Target, a transposase (possibly a single domain of it): MEAENYCGYQIWGHAILQQDEILQPERFAASGTITQNNKLVEASGVLGVFDTEDEAREAGLEWARAWIDNHR

Starting binder, an 80-residue minibinder: KSFREVLERMRERADESMEELIEYLEEKLLGDGEEDNDDDDDDDEIIAAFMAAFEEYYNERGIDENFAEAMELFFEVLNS

A model of the two together, with the target as the first chain:
Amino acid sequence: MEAENYCGYQIWGHAILQQDEILQPERFAASGTITQNNKLVEASGVLGVFDTEDEAREAGLEWARAWIDNHR
Amino acid sequence: KSFREVLERMRERADESMEELIEYLEEKLLGDGEEDNDDDDDDDEIIAAFMAAFEEYYNERGIDENFAEAMELFFEVLNS
């Protein structure tokens, strides 16, 4: 799983399948991770829940970009 | 640093709540494969493999409160 490069940081968007609901559609928890020089800068925790894997990953990446924009 | 060394150090520092995750990572990343990569692995390769296995673990079990803590432990060990 490869990072995206953003303004000298490496960022990941995570999509984690929700497991606890028997009769509901699959949903994905979103989270983001930011590193620089292979050191952890920030990890968001759960940002929200989305209907698709792609939406969850993008939410994590957008969180990471906004964080970096506000801390640079 | 190698995958084996990173996982051994995670096991040394982790509390009981992370034991299952670390056992999963050890089986997933170390396996019984014939890879003779005892040289230092590239940090980028270790991180990429960790991220994939890490997400797979939680996809099988659902995200919990240890998600961020496990991420922090991994990077602490990687840079120790």

The site lies mainly on the target's β-strands and neighboring loops. From binder helix 3, I47 and M51 rest against target W12, A48 makes a backbone hydrogen bond with target M1, and E55 pairs with target H14 and R57. In the following binder loop, N59 hydrogen-bonds to target L17 and Q19. Helix 4 sets F67 against target H14, I16 and S31, M71 against target T33, and E72 and F75 against target L40.

All structures and effects on binding are computed, not measured. Mutations are always in the binder, and each variant is built on and compared with the reference, the best design up to that point.

F67Y is predicted to weaken binding. The added hydroxyl hydrogen-bonds to target S31 and the backbone of G45 and V46, but the ring leaves target H14 and I16. Binder E55 also loses its hydrogen bond to target H14. The new polar contacts apparently do not repay the disruption around the histidine.

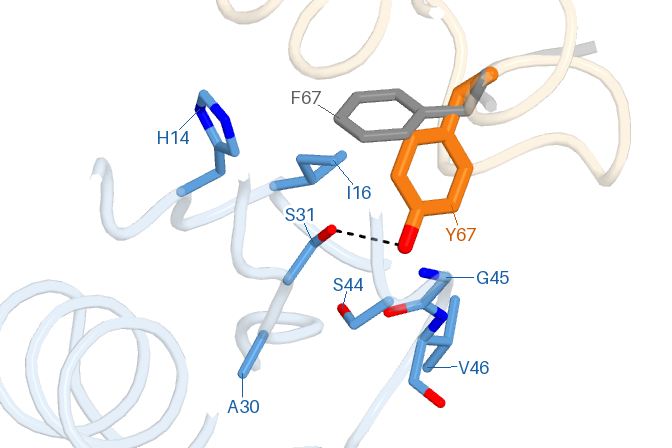
F67Y near target H14, I16, S31, G45 and V46, with the old side chain in gray, the new one in orange and target residues in blue. The close-ups each come from a single predicted structure, whose polar contacts are dashed; the discussion ignores those that don't recur across predictions.

A52S+N59S+E60Q+G62R is predicted to be neutral. Binder S52 gains a hydrogen bond to the backbone of target M1, while S59 keeps the bond to target L17 but not the one to Q19. Binder Q60 and R62 make no stable contact, and Y58 slips off target I16. Gains and losses may cancel.

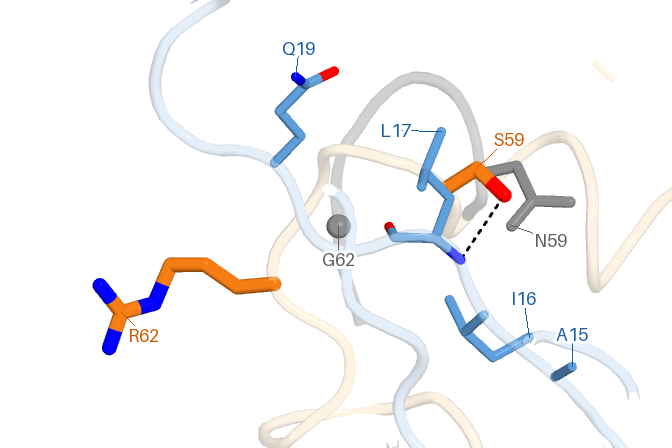
N59S and G62R beside target A15, I16, L17 and Q19.

The variant A48G+G62K+E72D+N79D is predicted to be strongly deleterious. Binder G48 loses the backbone bond to target M1, the shorter D72 hardly reaches target L40, and K62 only grazes the target. Binder D79 trades a hydrogen bond to target N38 for a salt bridge with K39. Contacts with target I16 and Q19 also fall away, so no single mutation can be blamed.

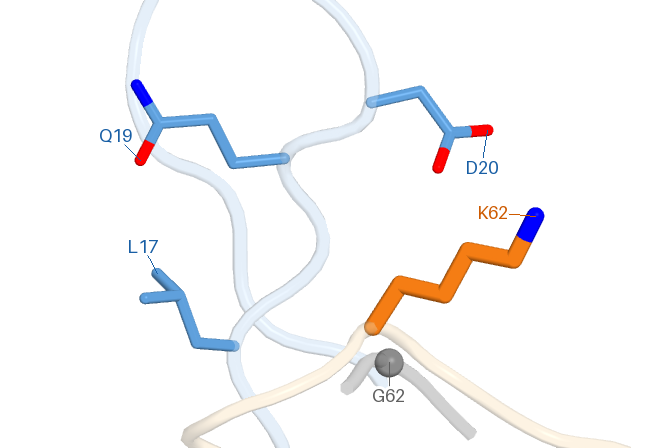
G62K with target L17, Q19 and D20.

With M18Q, the design is predicted to bind worse. Neither residue at this helix 2 position makes a stable target contact, and the only loss is between binder Y58 and target I16. The contacts explain little, although a polar replacement for methionine could unsettle the binder's own fold.

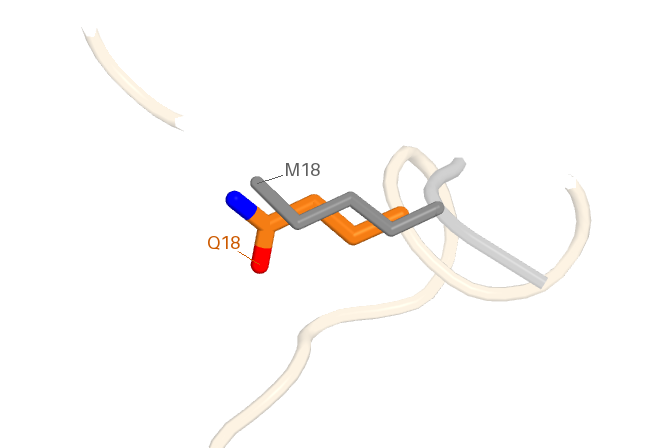
M18Q, with no target residue close enough to be drawn.

G62N is predicted to be tolerated. The glycine lightly brushes target I16, L17 and Q19, and the asparagine is similarly peripheral, near target Q18. This loop position appears to have room for a small polar side chain.

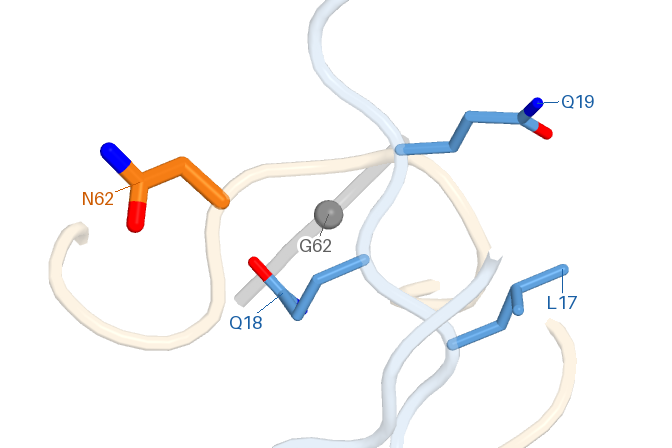
G62N with target L17, Q18 and Q19.

D44T+E60S+F75L+N79Q is predicted to be severely damaging. The variant cannot be placed reliably on the target, so its contacts are unknown. In the reference, binder D44 and E60 are marginal, whereas F75 lies across target T35, N38 and L40, and N79 bonds to the backbone of target N38. Disturbing this end of helix 4 is a plausible cause, though not an isolated one.

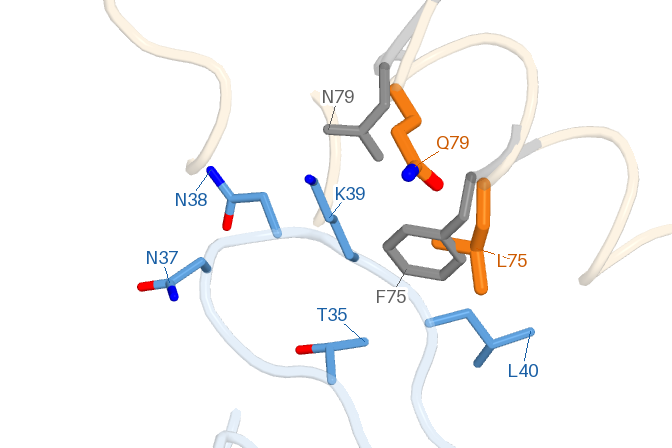
F75L and N79Q laid onto the earlier design's pose, near target T35, N38, K39 and L40.

D44E+N59S+G62D+M71V is predicted to strengthen binding, and becomes the reference. The mutated residues themselves touch little: E44 and D62 have no stable partner, S59 gives up the asparagine's hydrogen bonds, and V71 only skims target T33 and L40. However, binder M51 now reaches target H14, and binder E60 makes a backbone-to-backbone hydrogen bond with target L17. This reseating may outweigh the contacts that binder E55 and Y58 lose with target I16, but the credit belongs to the set.

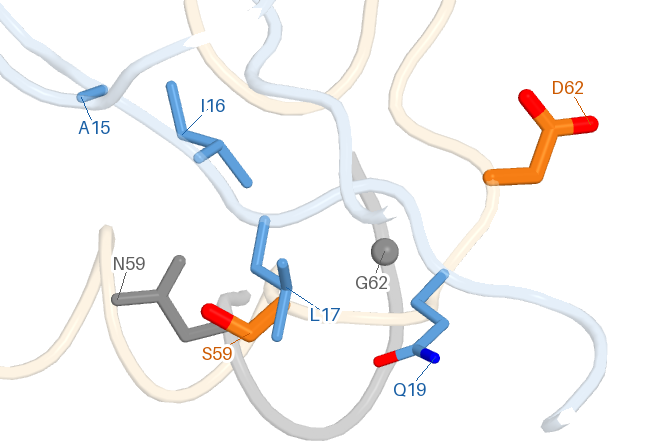
N59S and G62D beside target A15, I16, L17 and Q19.

D43L+E60D+V71S+N79T is predicted to bind much worse. Binder L43 gains contact with target N38, and D60 keeps the backbone bond to target L17 while adding a bond to Q19. In helix 4, though, S71 has no stable contact, T79 loses the hydrogen bond to target N38, and F67 and F75 lose target S31 and N38, respectively. A loosened helix 4 could account for the result.

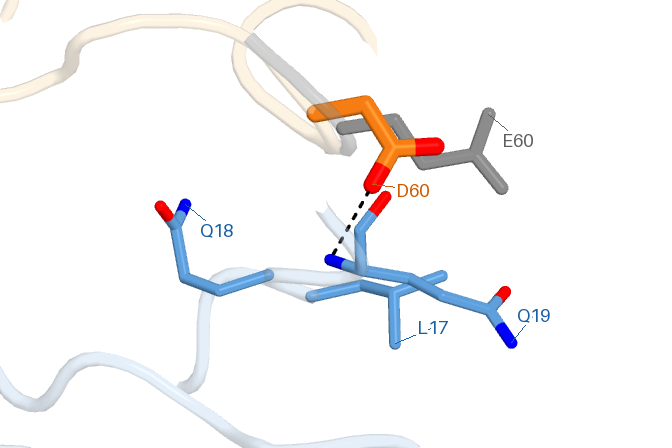
E60D with target L17, Q18 and Q19.

K1S is predicted to be beneficial and is carried forward. Neither lysine nor serine at the binder's N-terminus has a stable target contact, so the interface offers no explanation for the gain.

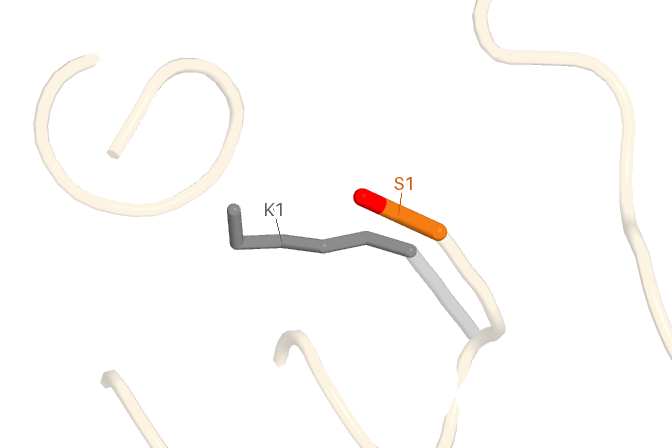
K1S, with no target residue close enough to be drawn.

For Y58D, the predicted effect is strongly deleterious. The tyrosine at the end of helix 3 only brushes target I16 and L17, and the aspartate touches as little. Yet binder E60 loses its backbone bond to target L17, and binder I63 leaves target A29 and V46, despite minor gains elsewhere. The aromatic ring may support the adjoining loop in a way that a short, charged side chain cannot.

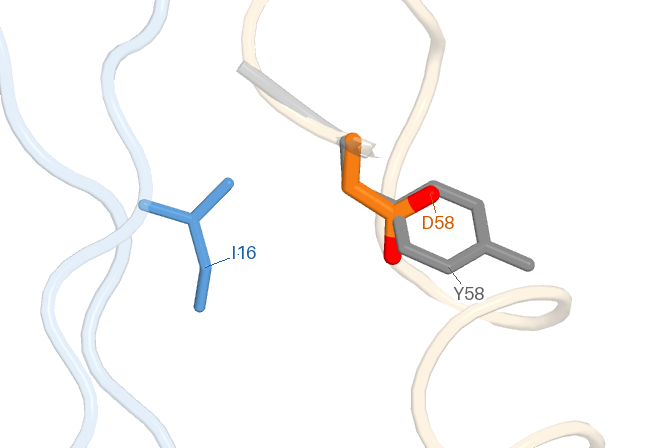
Y58D next to target I16.

A48E is predicted to leave binding essentially unchanged. The backbone bond to target M1 survives, and the longer side chain lies along target M1 and E2. Repulsion from the nearby carboxylate of target E2 may offset the added contact.

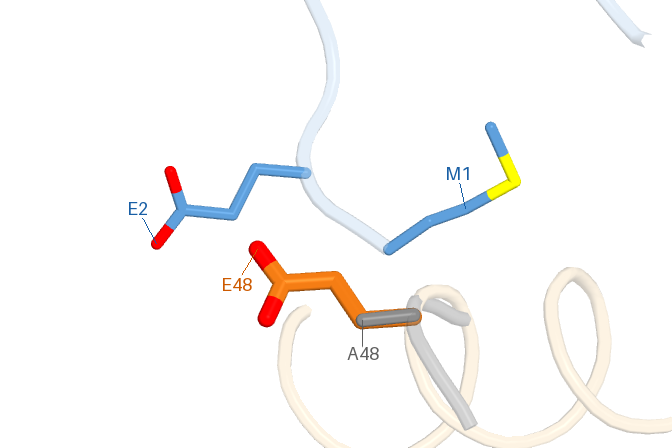
A48E with target M1 and E2.

F67Y, now on the updated reference, is predicted to be deleterious. The tyrosine keeps target I16 but loses H14 and S31, and this time makes no hydrogen bond to the target. Binder M51 and E72 also lose target T33 and L40, respectively. In both backgrounds the ring leaves target H14, suggesting that the hydroxyl does not fit where phenylalanine sits.

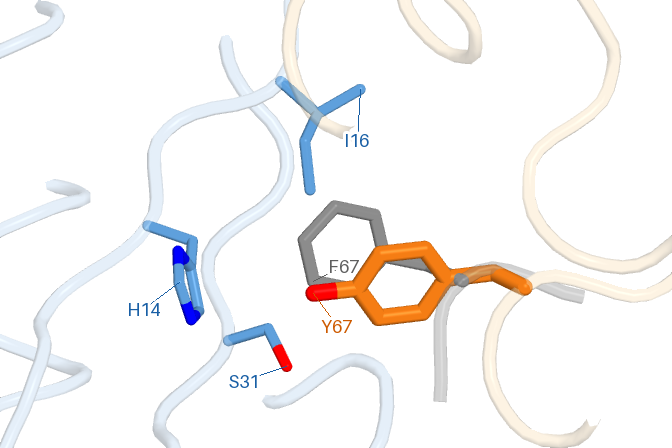
F67Y with target H14, I16 and S31.

D64A is predicted to be advantageous, and joins the reference. The aspartate at the start of helix 4 only grazes target V46, whereas the alanine rests on target I16. Binder I63 gives up target I16, A29 and V46, while binder S59 gains a hydrogen bond to the backbone of target L17 and binder D62 meets target Q19. Removing a charge beside this hydrophobic patch probably lets the loop settle along the target's strand.

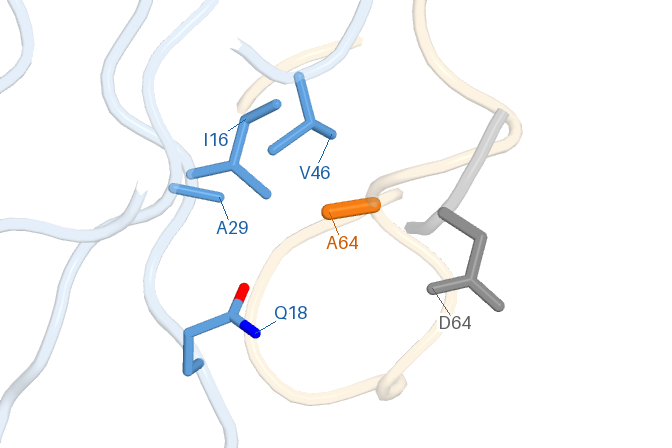
D64A, with the old binder laid onto the new pose, near target I16, Q18, A29 and V46.

M51G is predicted to weaken binding sharply. Methionine spans target M1, W12, H14 and T33, while glycine retains only a trace of contact with M1. The backbone bond from binder A48 to target M1 also disappears. The mutation likely leaves a cavity in the interface, and glycine may destabilize helix 3 as well.

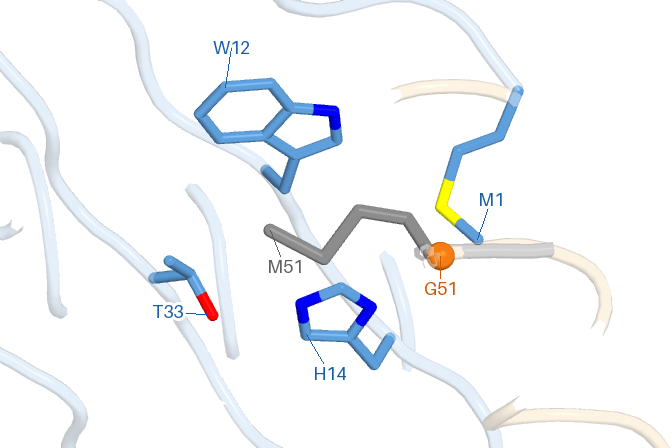
M51G with target M1, W12, H14 and T33.

E60Q is predicted to be neutral. Glutamine keeps the backbone bond to target L17 and removes a like charge near target D20. It touches target Q19 but loses the hydrogen bond to it, and binder D62 leaves that residue too. The backbone pairing seems to matter more here than the charge.

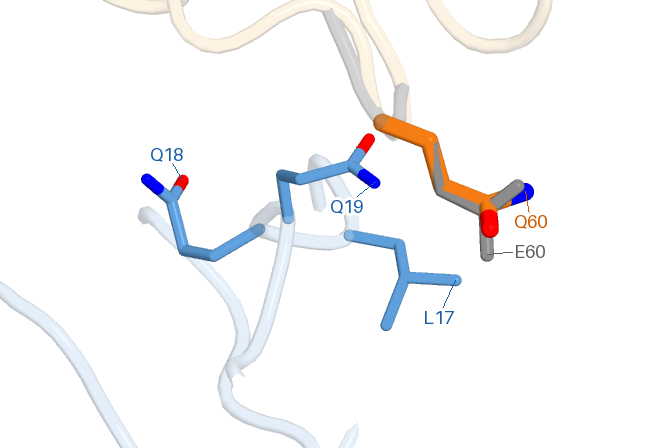
E60Q with target L17, Q18 and Q19.

The helix 4 variant E65K+F67I+E72G+F75G is predicted to bind worse. Binder K65 stays marginal near target V46, and I67 holds target I16 but not H14 or S31. The two glycines remove most of the contact that E72 and F75 made around target L40, and binder A48 loses its bond to target M1. Small gains at target W12, N38 and L40 apparently cannot replace the large side chains, although their separate contributions are unresolved.

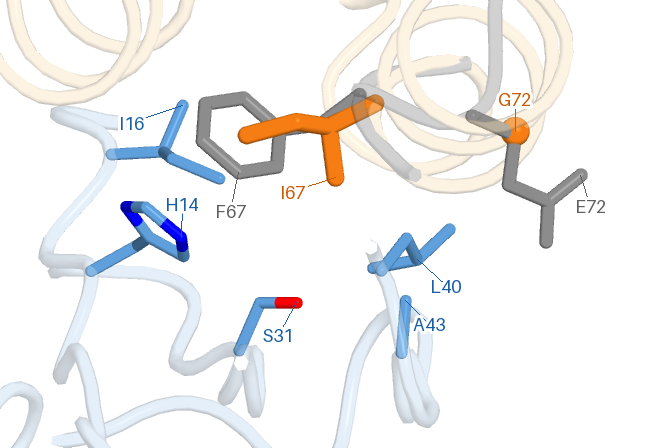
F67I and E72G with target H14, I16, S31, L40 and A43.

N79E is predicted to be tolerated, with no clear gain. In this reference the asparagine only skirts target N38 and K39. Glutamate lies against target K39 and hydrogen-bonds to the backbone of L40, but such contacts near the binder's C-terminus may be too exposed to add much.

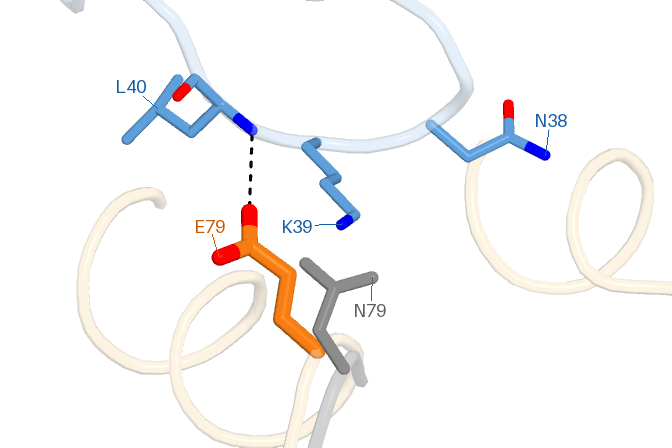
N79E with target N38, K39 and L40.

The best design carries K1S+D44E+N59S+G62D+D64A+M71V. It is predicted to bind much better than the starting binder, with a confidently modelled interface.

Final binder: SSFREVLERMRERADESMEELIEYLEEKLLGDGEEDNDDDDDDEEIIAAFMAAFEEYYSERDIAENFAEAVELFFEVLNS

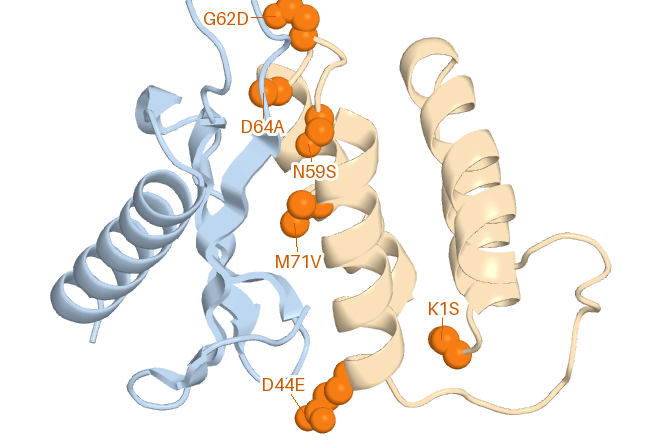
The whole final complex, with the target in pale blue, the binder in pale orange and side chains that differ from the start as orange spheres.

For this target, the predictions favor large nonpolar side chains over the strands: binder M51 across target M1, W12, H14 and T33, and binder F67 against target H14, I16 and S31. Binder I47 at target W12, and E72 and F75 at target L40, extend this surface, while binder E55 pairs with target H14 and R57. None of these latter four is tested alone, but every variant that shortens position 72 or 75 is predicted to bind worse.

At the edges, the predictions favor backbone hydrogen bonds from binder position 48 to target M1 and from the loop at 59 and 60 to target L17, along with a small, uncharged residue at binder 64 beside target I16. Binder positions 48, 60, 62 and 79 accept some polar substitutions without a predicted gain. The changes to avoid are glycine at 51, tyrosine at 67 and aspartate at 58. Away from the interface, the predictions favor keeping methionine at binder position 18 and placing serine at position 1.